Engineer: The target is a DUF4136 domain-containing protein from Reichenbachiellaceae: MKRLFPAFISIIVLFSCTPEGMRTWSSSQDYDRKFEKVLVMGLVNDVTLRSDVESELVFAAGKINLKAANGMSLFPPELGKPFEDIERVKARLREKGFDGIITVALIDIRAERYRASQVSYEPLVYYDRFRNYYYRTYDLVYRPGYYSAYSKYFIETNFYELKGGTLVWSGRSEIFDYGELEHFSPAFAKSLFKELLKEEVIAQN

The starting design is a 73-residue minibinder: MEEFLKAFVAWIPEEERPKVQKIANIFRDAYQDGEIDRDELFENMASLMRIFAPGGKVDEEYVRALFAKYIDQ

Where do they meet?

Analyst: Binder helices 2 and 3 and their connecting loop cover target Val47, Met72, Ser73 and Pro77, with salt bridges to target Lys37, Asp52, Glu78 and Arg92. All structures and effects on binding here are computed predictions, not measurements.

Engineer: The first step changes Ala30 to Asn in helix 2, Ile36 to Val in the loop, and Ser47 and Ile51 to Thr in helix 3. What happens?

Analyst: Originally, Ala30 grazes target Ser73 and Ile36 rests on it, while Ser47 meets target Pro77 and Ile51 spans target Val47 and Pro77. Predicted affinity decreases. Asn30 hydrogen-bonds to target Ser73, but Val36 sits loosely, and the threonines shift to target Pro76 and Glu78. Lost hydrophobic packing may outweigh the new bond.

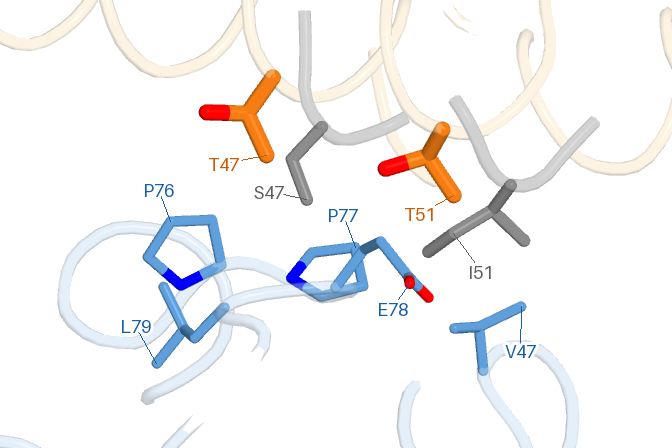
Ser47 to Thr and Ile51 to Thr near target Val47, Pro76, Pro77 and Glu78, with old side chains gray, new ones orange and target residues blue. The close-ups each come from a single predicted structure, whose polar contacts are dashed; the text goes by what most predictions agree on, which may be fewer bonds.

Engineer: What about Glu40 to Trp in helix 3?

Analyst: Glu40 forms a salt bridge with target Arg92. The substitution is predicted to impair binding. Trp40 lies against target Leu74 and Arg92 and bonds to the Ser73 backbone, but binder Glu35 loses its backbone hydrogen bond to target Lys96. The bulky ring may displace the loop.

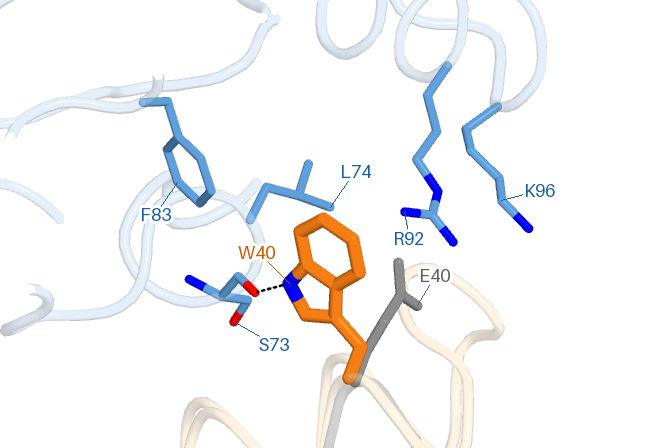
Glu40 to Trp near target Ser73, Leu74 and Arg92.

Engineer: And Glu40 to Thr, at that same salt bridge?

Analyst: Predicted affinity is about unchanged, so the starting design stays. Thr40 only brushes target Ser73, suggesting that the bridge is dispensable and that tryptophan's problem is size.

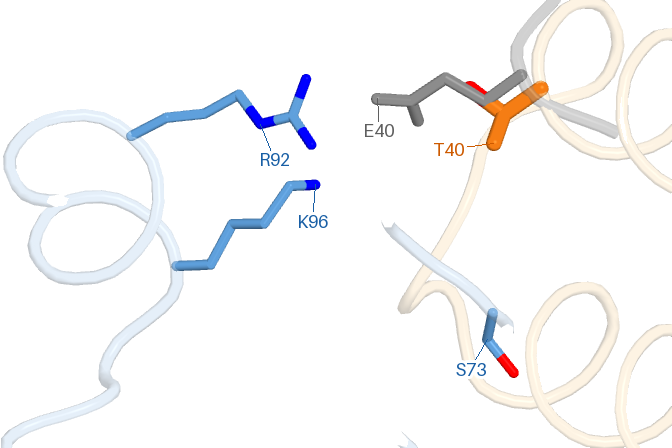
Glu40 to Thr near target Ser73, Arg92 and Lys96.

Engineer: How do Phe27 to Met in helix 2 and Phe52 to Val in helix 3 fare?

Analyst: Phe27 covers target Met72, Ser73 and Pro77, and Phe52 covers target Val47. This variant is less likely to bind, by the model. Met27 makes only glancing contact and Val52 nothing lasting, so the loss of either ring could be responsible.

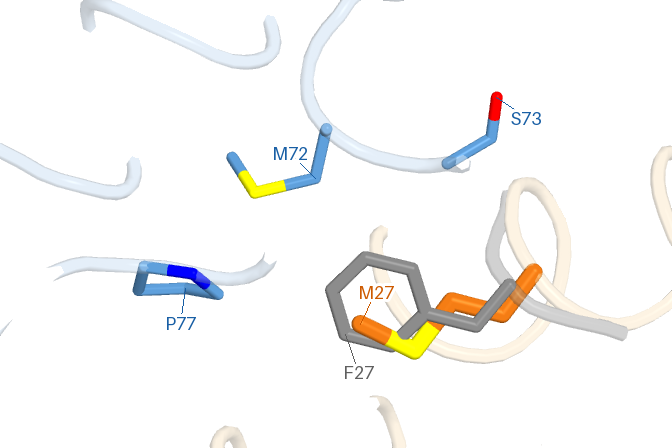
Phe27 to Met near target Met72, Ser73 and Pro77.

Engineer: What of Lys19 to Asn in helix 2, Gly34 to Gln and Ile36 to Tyr in the loop, and Asn44 to Ala in helix 3?

Analyst: Lys19 skims target Thr48, and Gly34 target Lys96. Ile36 touches target Ser73, whose backbone hydrogen-bonds with Asn44. Predicted affinity decreases sharply. Ala44 meets target Pro76 but cannot keep that bond, Tyr36 finds no stable partner, and binder Glu35 loses its salt bridge and hydrogen bond. Replacing the flexible glycine may also distort the loop.

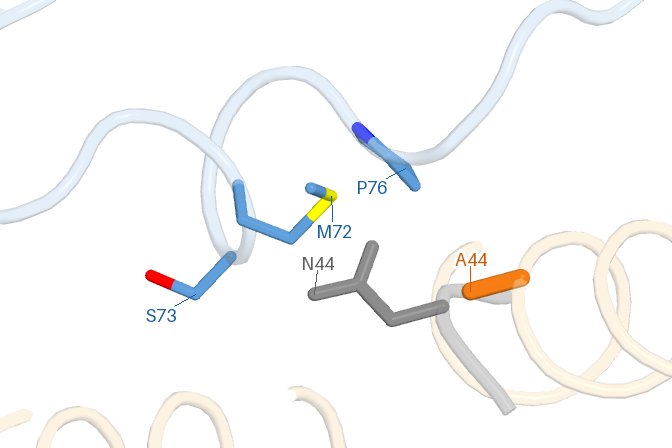
Asn44 to Ala near target Met72, Ser73 and Pro76.

Engineer: Next come Gln32 to Glu in helix 2, Glu35 to Leu in the loop, and Met49 to Gln and Ile51 to Val in helix 3.

Analyst: Gln32 and Met49 have no regular target partners. Glu35 links to target Lys37 and Lys96, and Ile51 sits on target Val47 and Pro77. Together the substitutions are predicted to improve binding, giving the best design so far. Leu35 nestles against target Lys96 and Phe98, while Val51 keeps the old contacts and adds target Glu78. Burying leucine may be worth more than an exposed salt bridge, though its effect is not isolated.

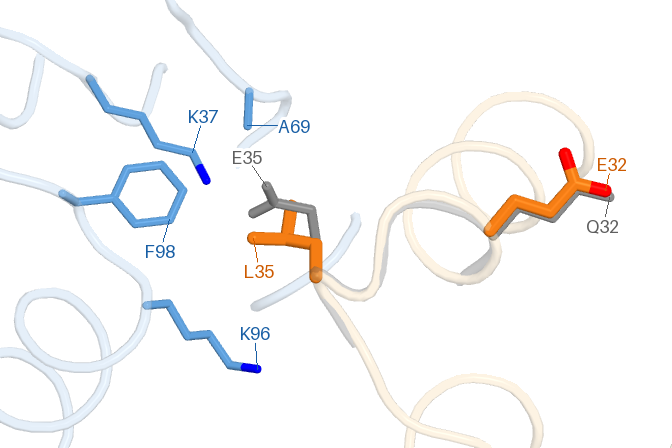
Glu35 to Leu and Gln32 to Glu, with target Lys37, Lys96 and Phe98.

Engineer: On that design, what do Phe27 to Thr and Ile36 to Leu do?

Analyst: Both original residues contact target Ser73, and Phe27 also meets target Met72. By the model, binding becomes less likely. Thr27 loses touch, Leu36 makes only faint contacts, and binder Val51 leaves target Val47. Threonine is probably too small to replace the ring.

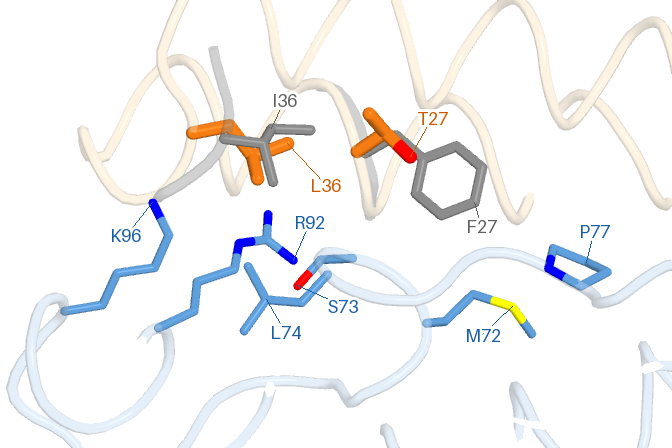
Ile36 to Leu and Phe27 to Thr near target Met72, Ser73 and Leu74.

Engineer: And Ile12 to Phe, in the loop before helix 2?

Analyst: Ile12 has no consistent contact with the target. Predicted affinity increases, and the substitution is carried forward. Phe12 also stays off the interface, so contacts do not explain the gain.

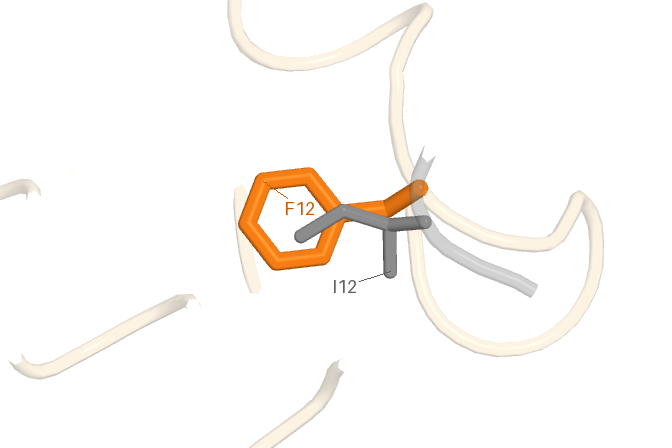
Ile12 to Phe, with no target residue close enough to draw.

Engineer: What does Phe27 to Ile do alone?

Analyst: The ring still lies on target Met72 and Ser73. Replacing it is predicted to impair binding. Ile27 just grazes target Ser73, although helix 3 gains contacts with target Pro77 and Glu78. Hydrophobicity alone seems insufficient here: a broad, flat ring probably reaches surface that Ile, Met and Thr cannot.

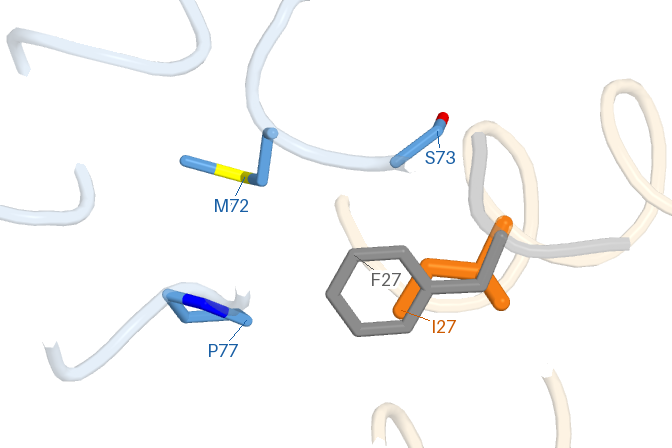
Phe27 to Ile near target Met72, Ser73 and Pro77.

Engineer: How about Lys19 to Arg with Ile23 to Tyr, both in helix 2?

Analyst: Lys19 brushes target Thr48, and Ile23 fits against target Ser51 and Met72. The pair makes the design far less likely to bind, by the model. Tyr23 reaches target Val47 and hydrogen-bonds to target Thr48, but gives up Met72, while binder Val51 loses target Val47. The larger side chain may crowd its neighbours out of place.

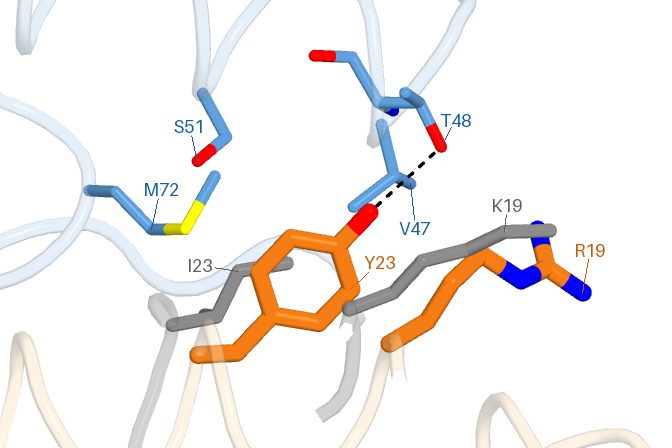
Ile23 to Tyr and Lys19 to Arg near target Val47, Thr48, Ser51 and Met72.

Engineer: And Lys19 to Arg with Leu35 to Pro?

Analyst: Lys19 is again at target Thr48, while Leu35 now rests on target Leu74 and Phe98, with a backbone hydrogen bond to target Arg92. Predicted affinity decreases greatly. Pro35 holds none of those contacts, plausibly because proline restricts the loop and lacks a backbone NH. Arg19 remains peripheral, but it appears in both this step and the previous one, so it may contribute.

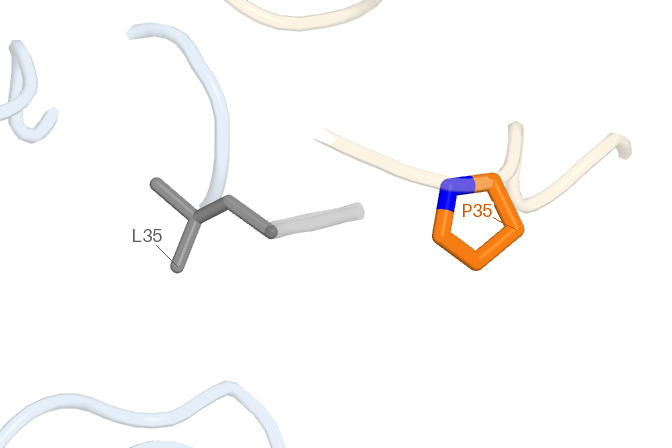
Leu35 to Pro, with the old binder laid onto the new pose and no target residue close enough to draw.

Engineer: What follows from Ala46 to Lys in helix 3 and Tyr62 to Trp in helix 4?

Analyst: Neither original residue steadily engages the target. The pair is predicted to improve binding and joins the best design so far. The new residues also lack lasting contacts, while binder Ser47 gains target Pro76 and Val51 loses target Glu78. The effect may be indirect, but the contacts leave its cause unclear.

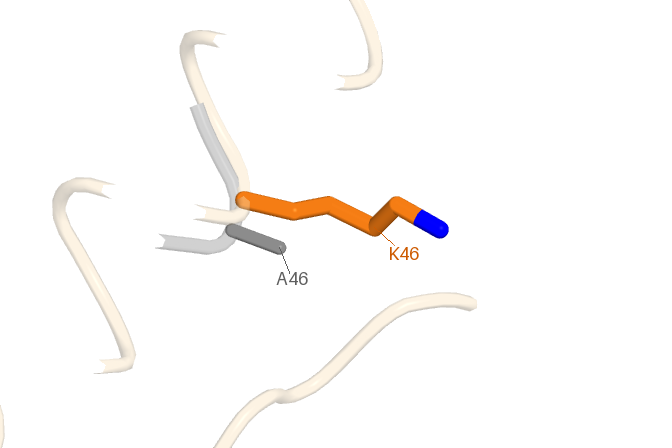
Ala46 to Lys, with no target residue near enough to show.

Engineer: What about Asn44 to Tyr?

Analyst: Asn44 bonds to the backbone of target Ser73 and touches target Pro76. There is a large decrease in predicted affinity. Tyr44 touches both without the hydrogen bond, and binder Phe27, Glu40 and Ser47 each lose contact with a partner. A compact amide apparently provides an anchor that neither Tyr nor Ala supplies.

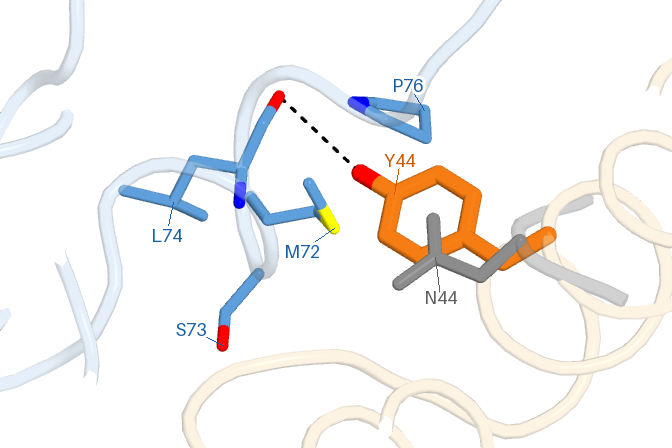
Asn44 to Tyr near target Ser73 and Pro76.

Engineer: Suppose Ile23 to Val, Leu35 to Arg, Ser47 to Glu and Arg50 to Asp come together?

Analyst: Ile23 contacts target Ser51 and Met72; Leu35, target Leu74, Lys96 and Phe98; and Ser47, target Pro76 and Pro77. Arg50, in helix 3, pairs with target Glu78. The combination is predicted to impair binding severely, and the binder cannot be placed reliably, leaving its contacts unknown. Repulsion is possible, with new acids near target Glu78 and arginine near target Lys96.

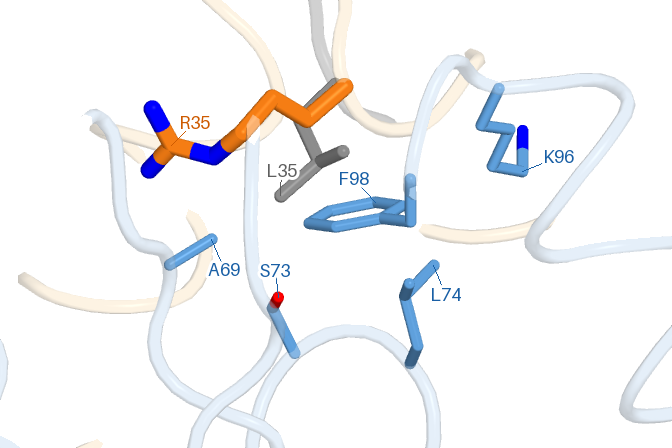
Leu35 to Arg, with target Leu74, Lys96 and Phe98.

Engineer: And Phe27 to Met, Leu35 to Ile, Ile36 to Val and Phe52 to Met?

Analyst: Phe27 lies on target Met72 and Ser73, and Phe52 on target Val47. Leu35 has the contacts just described, and Ile36 skims target Ser73 and Leu74. The design becomes less likely to bind, by the model. Ile35 preserves leucine's contacts and Val36 fits more closely, but both methionines touch only lightly, pointing to the missing rings as the likely cause.

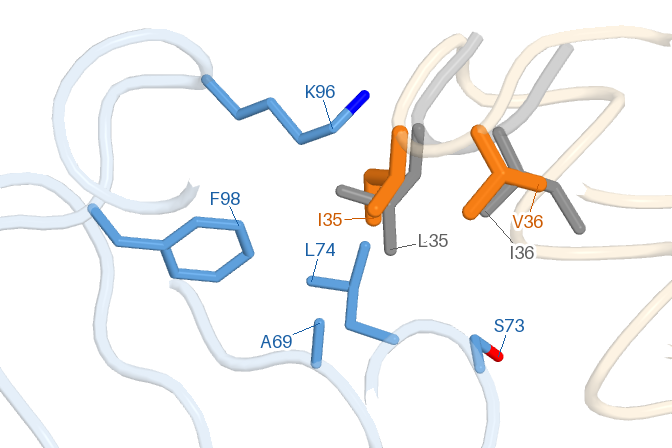
Leu35 to Ile and Ile36 to Val near target Ser73, Leu74, Lys96 and Phe98.

Engineer: Which design is best overall?

Analyst: It carries Ile12 to Phe, Gln32 to Glu, Glu35 to Leu, Ala46 to Lys, Met49 to Gln, Ile51 to Val and Tyr62 to Trp: MEEFLKAFVAWFPEEERPKVQKIANIFRDAYEDGLIDRDELFENMKSLQRVFAPGGKVDEEWVRALFAKYIDQ

Its predicted affinity is far above the starting design's, and its interface is modelled with confidence.

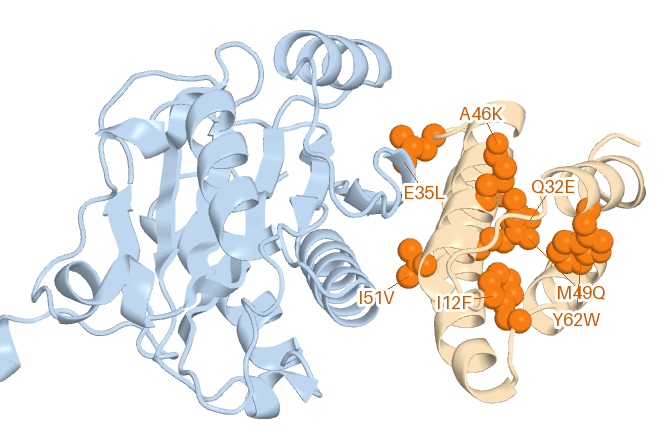
The final complex, with the target pale blue, the binder pale orange and side chains that differ from the start as orange spheres.

Engineer: What does this target want from a binder?

Analyst: The clearest predicted preferences are aromatic Phe27 against target Met72 and Ser73, and compact Asn44 bonding to the Ser73 backbone. On evidence from combined substitutions, the predictions also favor aliphatic Leu35 at target Leu74 and Phe98, medium-sized Ile23 at target Ser51 and Met72, and nonpolar Val51 and Phe52 over target Val47. Binder Lys22 and Arg50 complement target Asp52 and Glu78, though neither is tested alone. The predictions disfavor losing the ring at binder position 27, bulky rings at 40 or 44, and probably tyrosine at 23 or proline at 35.